# Side-chain replacements in a nanobody against a type II restriction endonuclease

The target is a type II restriction endonuclease from Bacillaceae.

Target sequence: MEEEIEYAVSQFDDFPATADMAEIARQIHHEVYKRKPFTPDLIILEWVKTEYSTFKALERHLYQEYLTEPFGEVEFLVEVSNTILNRRKSRAGKSLEHHVDYLFSSFNLPFSHPGRSEGNKKPDFLLPSNAAYADMSYPASDLIFLGSKTTCKDRWRQILNEANRIERKHLLTLQQGISPNQLNEMEDEKVTLVVPKPYHTLYPEQYRDRLWTVEKFIQFAVEKYKY

Starting nanobody, numbered sequentially along the chain: QVQLVESGGGLVQAGGSLRLSCAASGYTSNIRKMGWFRQAPGKEREGVAAMPTDVVITLYADSVKGRFTISRDKGKNTVYLQMDSLKPEDTATYYCAAFRRDDDGIPSVQWGQGTQVTVSS

Modelled complex:
């Protein structure tokens, strides 16, 4: 894995766009594992992990001169550090949604990314499409909302006002464990968590039956739309 | 057009194994995924397993997870369903499906004729 990452990053003289970075990470992972089968839950974690490792290697490659030379002035160190931190902040959270888009496209699911709903709000994913959501004759029970948040914290509540036609909303998260109080609040607001299978054991045992896997979500969409 | 030919069905005792094959021929370049569905008498057709053409990711129904394995050959035009630890409730007609998108992005499904799997107790 590390050798393939170092080879790939040596080819770049700048940071690619977030979608391209995600694609590069998926290609690196494919080159390493080739024909090994993965579940949706495992592959999403593998892609995110590979992208994080690739991005860190690219930072080391592109900032090599700053890492090997003394900073002559404090203000220069501050400028370089702020540039690095701002790049990390602006790119945070995009990784998961790019991989989910690719995963859904691979399974031929119908979706819009980004979604478009009331007041020009932009849910991460609307199934089967923005057009179906906007068509009031399309049954609301056949619409699916999926939000994606690498970590939930209190920001999960933002999804409650996105796509008001959809009563039960799904939220994909990579958060490793959520308190019983938050899990009860999510259920009270009709939010179903989608959590990759390996992380289910990090949640309180009595709440695990409420969790969906990524595989279960994809199967749910496949059965609903019959593509 | 695409033609799908299933094989490998039959009669087997509970706990036994079968391997289904589905070969796609004709215009296969727009196939995005292939999968297996089944239909028992008086029931709706249900998804069993699926696999995209271009990535090695597998999707299973909960009722078959751990017992059934989907795979494909190197050419990507033949998919297999290895069915182990078979139960009487697995008795159904099994259909191969190829899910396509045309140049305009419009989805369509090609179905096979089906192969009967009967699991006796």
């Amino acid at each position: 894995m590390e050798e393939e990452i170092e080879y790939a990053v040596s080819q770049f003289d700048d940071f690619p766009a977030t979608a391209d970075m995600a694609e590069i990470a998926r290609q690196i992972h494919h080159e390493v594992y080739k024909r090994k089968p993965f579940t949706p839950d495992l592959i999403i974690l593998e892609w995110v992990k590979t992208e994080y490792s690739t991005f860190k290697a690219l930072e080391r490659h592109l900032y090599q001169e700053y890492l090997t030379e003394p900073f002559g002035e404090v203000e220069f160190l501050v400028e370089v550090s702020n540039t690095i931190l701002n790049r990390r902040k602006s790119r945070a959270g995009k990784s998961l949604e790019h991989h989910v888009d690719y995963l859904f496209s691979s399974f031929n699911l119908p979706f819009s990314h980004p979604g478009r709903s009331e007041g020009n709000k932009k849910p991460d994913f609307l199934l089967p499409s923005n057009a179906a959501y906007a068509d009031m004759s399309y049954p609301a029970s056949d619409l699916i909302f999926l939000g994606s948040k690498t970590t939930c914290k209190d920001r999960w509540r933002q999804i409650l006002n996105e796509a008001n036609r959809i009563e039960r909303k799904h939220l994909l998260t990579l958060q490793q464990g959520i308190s019983p109080n938050q899990l009860n609040e999510m259920e009270d607001e009709k939010v179903t968590l989608v959590v990759p299978k390996p992380y289910h054991t990090l949640y309180p045992e009595q709440y695990r039956d409420r969790l969906w896997t990524v595989e279960k979500f994809i199967q749910f969409a496949v059965e609903k739309y019959k593509y | 057009q695409v033609q799908l030919v299933e094989s490998g069905g039959g009669l087997v005792q509970a706990g036994g194994s079968l391997r289904l094959s589905c070969a796609a021929s004709g215009y296969t370049s727009n196939i995005r995924k292939m999968g297996w569905f089944r239909q028992a008498p008086g029931k709706e057709r249900e998804g069993v397993a699926a696999m995209p053409t271009d990535v090695v990711i597998t999707l299973y129904a909960d009722s078959v997870k751990g017992r059934f394995t989907i795979s494909r050959d190197k050419g990507k035009n033949t998919v297999y369903l290895q069915m182990d630890s078979l139960k009487p409730e697995d008795t159904a007609t099994y259909y191969c499906a190829a899910f396509r998108r045309d140049d305009d992005g419009i989805p369509s499904v090609q179905w096979g004729q089906g192969t009967q799997v009967t699991v006796s107790s």

All structures and binding effects here are model predictions, and experiments might show something different.

## CDR contacts around target Phe38, Phe107 and Asn108

With the starting design as the current lead, V55Y/T58Y/V109L is expected to reduce affinity sharply. In the lead's CDR2, Val55 rests against target Tyr102 and Thr58 forms a backbone hydrogen bond with target Phe38, while Val109 in CDR3 only grazes target Lys226 and Tyr227. The variant cannot be placed reliably, so its contacts are unknown and no single replacement can be blamed.

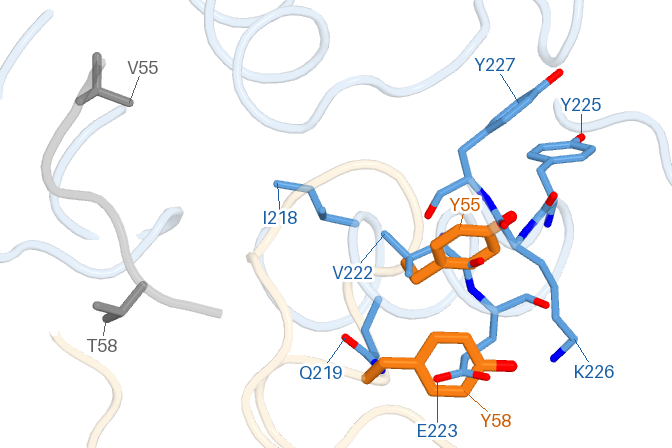
T58Y and V55Y overlaid on the earlier design's pose, with target residues including Val222, Lys226 and Tyr227; old side chains are gray, new ones orange and target residues blue. Dashes in these pictures mark polar contacts in a single prediction; the text follows the consensus of the predictions, so the two can differ.

R32W/I57F/L59P is predicted to be strongly deleterious. Binder Arg32, in CDR1, originally lies against target Asn108. In CDR2, Ile57 meets target Pro40, Ile43, Trp47, Leu103 and Phe107, and Leu59 meets Phe107, Glu215, Ile218 and Gln219. No dependable binding mode emerges, although aromatic bulk or proline's backbone restraint could each disturb these contacts.

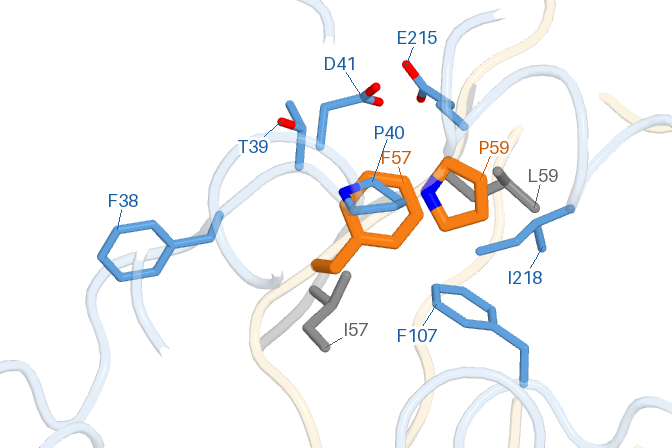
I57F and L59P overlaid on the earlier design's pose, with target Pro40, Phe107, Glu215 and Ile218.

With I57A/L59T/P107A, computed binding goes down steeply. Both CDR2 side chains shrink, and CDR3 gives up the proline ring that lies against target Tyr227. Lost hydrophobic contact is a plausible cause, but the variant's position is too uncertain to confirm it.

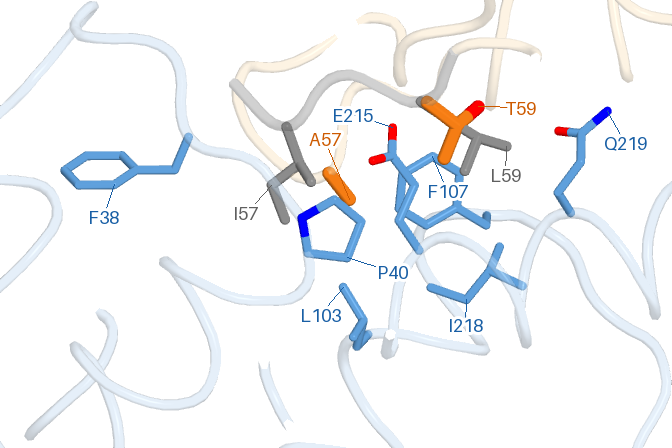
I57A and L59T overlaid on the earlier design's pose, near target Pro40, Leu103, Phe107 and Ile218.

For L59T/R101Y/P107S, predicted binding is greatly reduced. Besides changing Leu59 and Pro107 again, this variant removes CDR3 Arg101, which hydrogen-bonds to target Asn108, including its backbone. Tyrosine lacks arginine's flexible reach and multiple donors, but without a trustworthy complex the three effects cannot be separated.

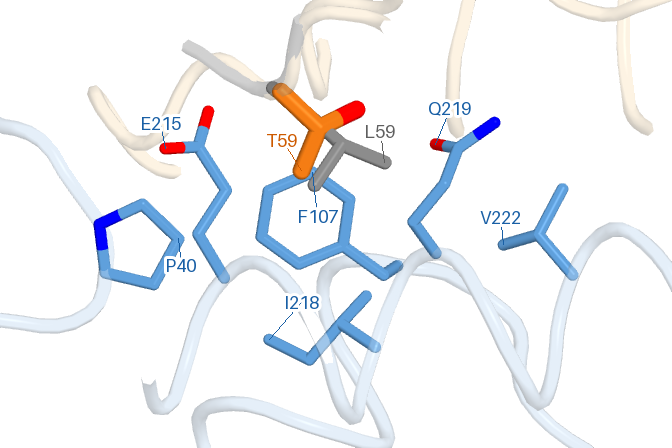
L59T overlaid on the earlier design's pose, beside target Phe107, Glu215, Ile218 and Gln219.

T58F alone makes the modelled interface deteriorate severely, leaving no reliable placement. Binder Thr58 bonds to target Phe38 through its backbone, which phenylalanine could also do in principle. The side chain therefore seems to matter indirectly, perhaps because a compact, β-branched residue suits this stretch of CDR2.

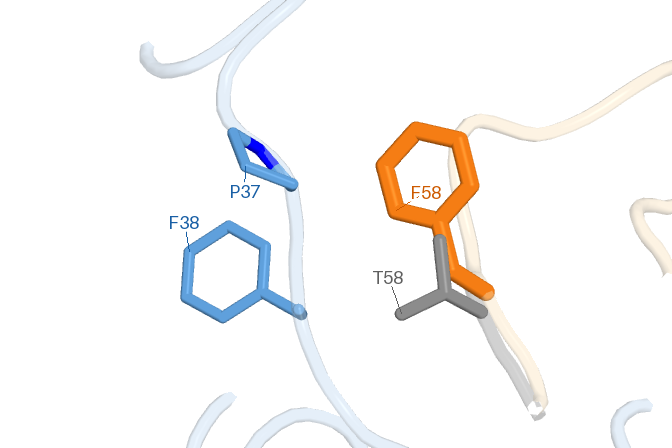
T58F beside target Pro37 and Phe38.

R32Y is expected to reduce affinity markedly. A rigid ring replaces the flexible binder arginine beside target Asn108, and the binding mode becomes uncertain. This polar site may accommodate aromatic residues poorly. The starting design remains the current lead.

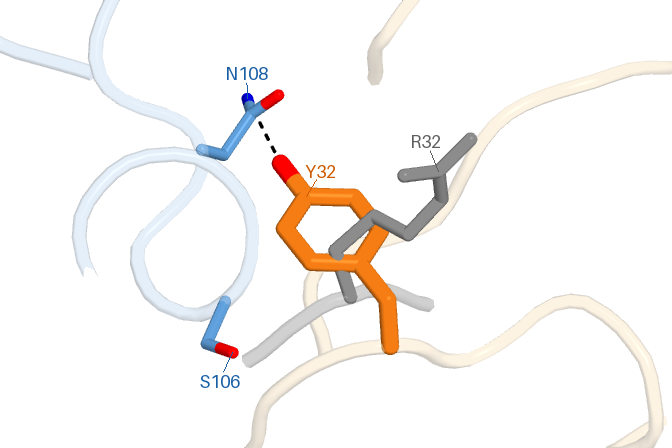
R32Y near target Ser106 and Asn108.

## The Pro40–Ile43 patch and the Asn108 loop

I57V is predicted to be beneficial, and the variant becomes the current lead. Binder Val57 keeps target Pro40, Ile43 and Phe107, adds Thr39, and in this model no longer reaches Trp47 or Leu103. Binder Val55 shifts from target Tyr102 to Trp47, and the framework Gly47 backbone loses its hydrogen bond to target Glu223. Removing one methyl group may let CDR2 settle more comfortably while keeping a branched hydrophobic residue in this nonpolar patch.

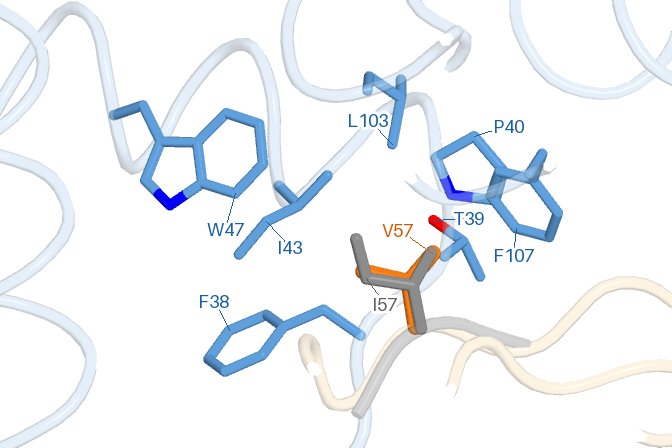
I57V among target Thr39, Pro40, Ile43, Trp47, Leu103 and Phe107.

Adding R32N/V56N/P107R makes computed binding go up, and all three replacements are carried forward. Where the binder's proline met only target Tyr227, Arg107 also contacts Asn108 and Pro110 and hydrogen-bonds to Asn108 and to the backbone of Asn108 and Leu109. Binder Asn56 keeps the backbone bond to target Phe38 but gives up valine's contacts with Arg35, Lys36 and Pro37. Asn32 only skims target Ser106 and Asn108, and the bond from binder Gly47 to Glu223 returns. Arginine's donors suit an exposed loop backbone, though the gain belongs to the combination.

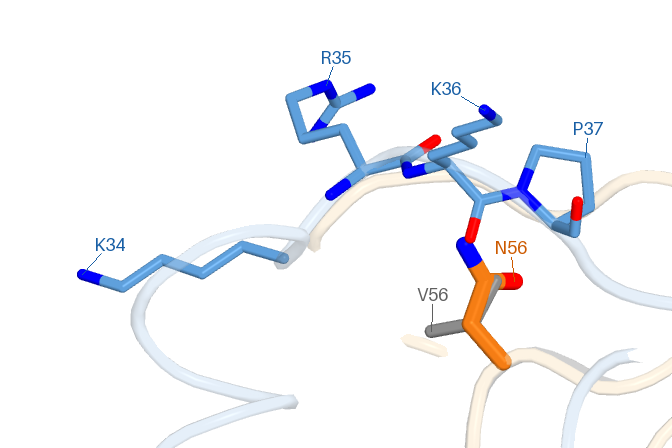
V56N beside target Lys34, Arg35, Lys36 and Pro37.

When R107Y is applied to this lead, predicted binding is reduced. Binder Tyr107 still touches target Asn108, but loses arginine's hydrogen bonds and its contacts with Pro110 and Tyr227. The Gly47 bond to target Glu223 also disappears. A stiff aromatic ring appears to follow this loop less well than a flexible chain, and Arg107 stays.

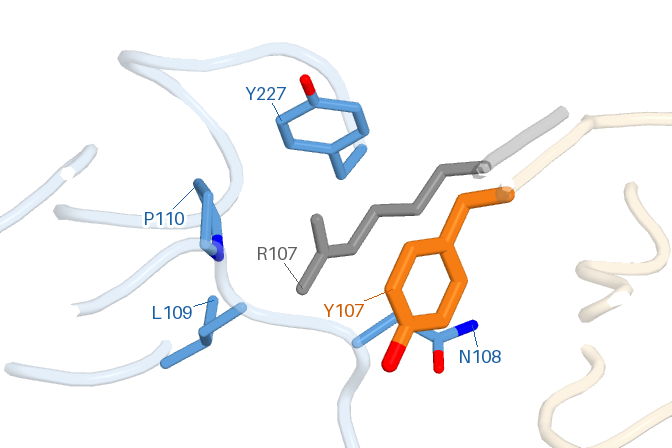
R107Y with target Asn108, Leu109, Pro110 and Tyr227.

## The CDR2 tip near target Tyr102

V55I is predicted to be neutral and is not retained. Binder Ile55 keeps valine's contact with target Trp47 and adds Ser106, while binder Asp54 gains hydrogen bonds to Tyr102 and Ser106. Val57 touches target Thr39 but loses Leu103, which it reaches in the current lead's model. The extra methyl group seems to be tolerated, but the added contacts bring no net advantage.

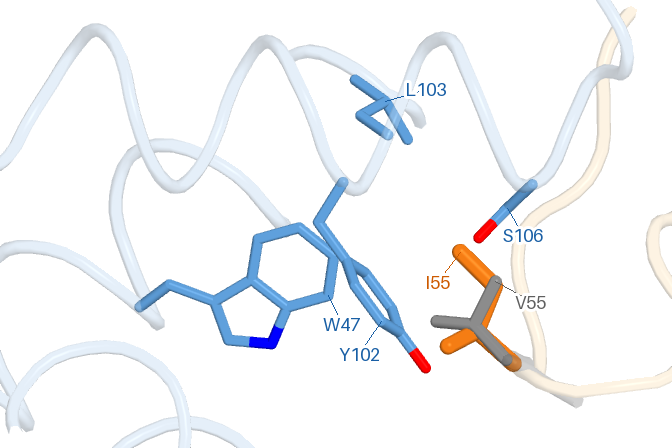
V55I near target Trp47, Tyr102, Leu103 and Ser106.

Under D54Q, the modelled interface deteriorates, so Asp54 is kept. The binder's aspartate makes only marginal contact with target Tyr102, and glutamine is similarly peripheral to His30 and Tyr102. Binder Val57 loses Leu103, but it also does so in the neutral V55I variant. The contacts thus offer no clear explanation.

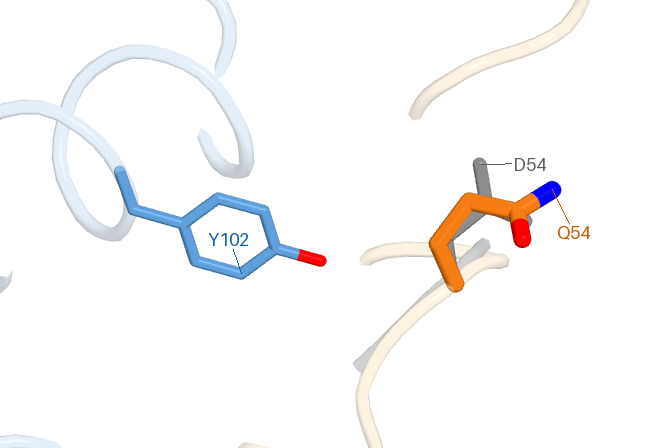
D54Q beside target Tyr102.

## CDR1 and the surrounding contacts

K33A is expected to enhance affinity and joins the current lead. In CDR1, Lys33 lies against target Phe107 and hydrogen-bonds to the backbone of Phe107 and Tyr227, whereas alanine merely brushes Ser106 and Phe107. Binder Phe99 and Arg107 also lose Tyr227. In exchange, framework Phe37 meets target Lys226, and the backbones of binder Gly47 and Arg100 bond to target Gln219 and Asn108, respectively. Removing a long, charged side chain may spare a desolvation cost and let the surrounding surfaces fit better.

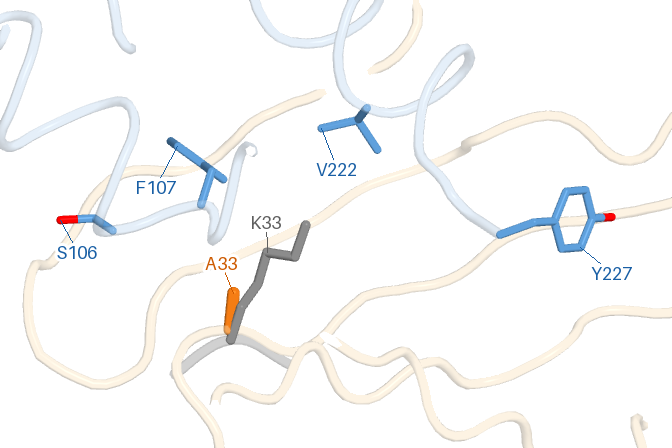
K33A with target Ser106, Phe107, Val222 and Tyr227.

Computed binding goes down substantially with N32E/T58Y/L59R, which is set aside. Binder Glu32 keeps the hydrogen bond that Asn32 now makes to target Asn108, but loses the close contact around it. Tyr58 preserves the backbone bond to target Phe38 and adds contact from Pro37 to Thr39, while Arg59 trades target Gln219 for Val222. Binder Glu44 gains a salt bridge to target Lys226, but framework Phe37 and Trp111 lose Lys226 and Tyr227, respectively. An aromatic residue at 58 is suspect given T58F, although charge beside target Phe107 and Ile218 could also be costly.

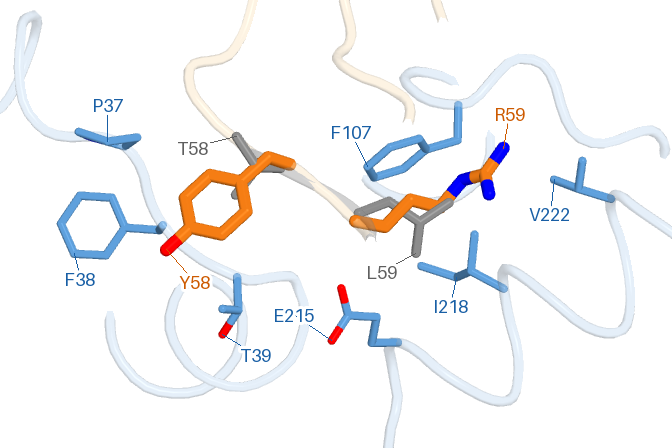
L59R and T58Y with target Pro37, Phe38, Phe107, Ile218 and Val222.

With N32R/D54S/R107L, predicted binding is essentially unchanged, and the current lead stands. Binder Arg32 touches target Asn108 without a hydrogen bond, and Ser54 remains peripheral. Leu107 keeps target Asn108 and Pro110 but loses Leu109 and the bond to the Asn108 backbone. Binder Ala33 gains contact with target Phe107, and Val109 and Trp111 with Lys226, while framework Arg45 loses its backbone bond to Lys226. Nonpolar contact may offset the lost hydrogen bonds, so those from positions 32 and 107 appear dispensable in this combination.

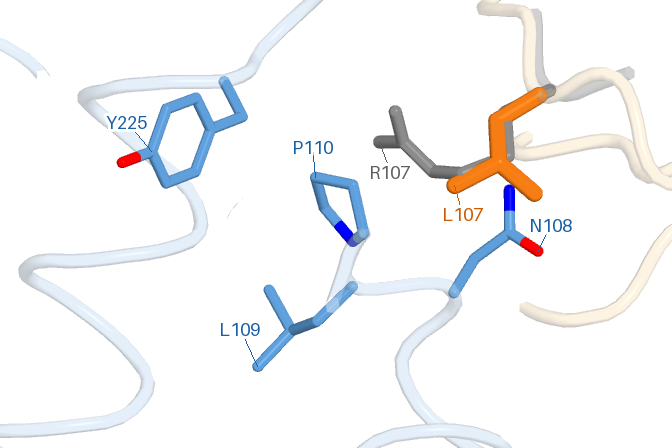
R107L with target Asn108, Leu109, Pro110 and Tyr225.

T58P/L59Y/F99Y is predicted to be highly deleterious and is not adopted. Binder Pro58 touches target Pro37 but, having no amide hydrogen, loses the backbone bond to Phe38. Tyr59 keeps leucine's partners, and CDR3 Tyr99 adds target Tyr227 to its Asn108 contact. Binder Asn32 and Asn56 lose hydrogen bonds to target Asn108 and Lys36, respectively, and Val55 loses Trp47. Disrupted CDR2 backbone pairing is a likely contributor, though it is not tested alone.

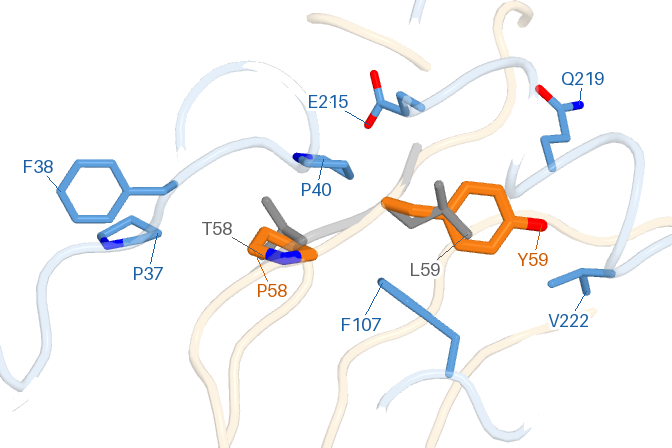
L59Y and T58P with target Pro37, Phe38, Phe107, Glu215 and Gln219.

For N32Y, predicted binding is much reduced. Binder Tyr32 touches target Asn108 without asparagine's hydrogen bond, and Val109 replaces Trp111 against target Tyr227. Arg32 also lacks that bond yet is tolerated, so the ring's shape is the more likely problem, consistent with R32Y.

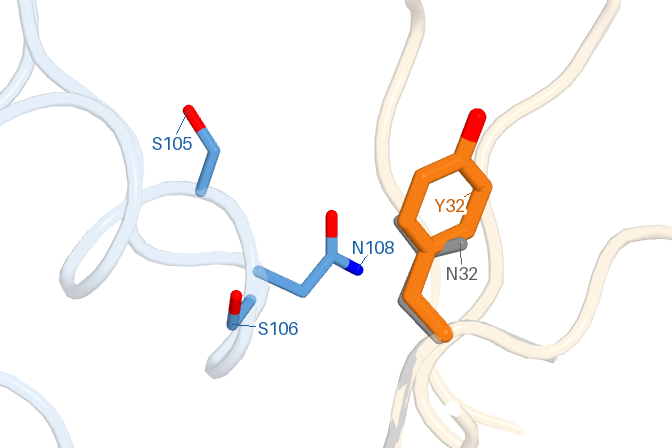
N32Y near target Ser105, Ser106 and Asn108.

## The interface as a whole

The best design carries R32N/K33A/V56N/I57V/P107R. Its predicted binding is greatly improved over the start, and its interface is modelled with confidence.

Final sequence: QVQLVESGGGLVQAGGSLRLSCAASGYTSNINAMGWFRQAPGKEREGVAAMPTDVNVTLYADSVKGRFTISRDKGKNTVYLQMDSLKPEDTATYYCAAFRRDDDGIRSVQWGQGTQVTVSS

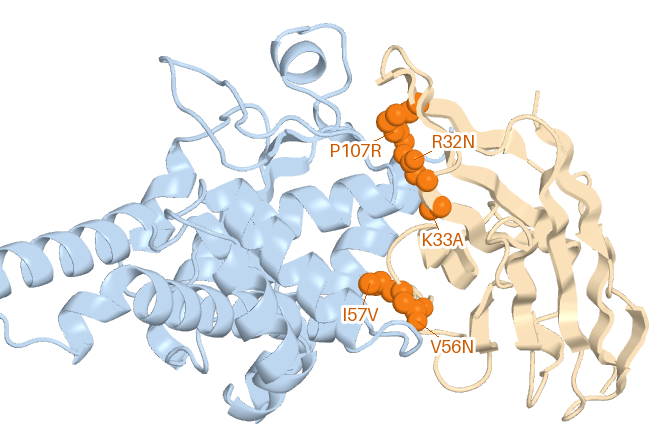
The final complex, with the target pale blue, the binder pale orange and side chains that differ from the start as orange spheres.

The predictions favor compact CDR2 side chains over the target's hydrophobic patch. Binder Val57 covers target Pro40, Ile43, Leu103 and Phe107, with Ala50 and Pro52 also meeting Phe107. Position 55 accepts valine or isoleucine against target Trp47. Asn56 and Thr58 pair with the target Phe38 backbone, and Asn56 also bonds to the backbone of Arg35 and Lys36. Leu59 bridges target Phe107 and Ile218; every variant altering it fares poorly, though none isolates it.

Around target Asn108, the predictions favor non-aromatic hydrogen-bond donors at binder Asn32, Arg101 and Arg107, with a small residue at 33. Arginine at 32 and leucine at 107 are tolerated in combination. The framework completes the modelled interface: Tyr60 and Lys65 engage target Glu215, the Gly47 backbone bonds to Gln219 and Glu223, and Phe37, Arg45 and Trp111 meet the surface formed by Val222, Lys226 and Tyr227.

The predictions disfavor aromatic residues at binder positions 32 and 58, tyrosine at 107, glutamine at 54, lysine at 33 and, less certainly, proline at 58. They favor side chains that fit and leave backbone pairing intact over larger ones that simply add contact.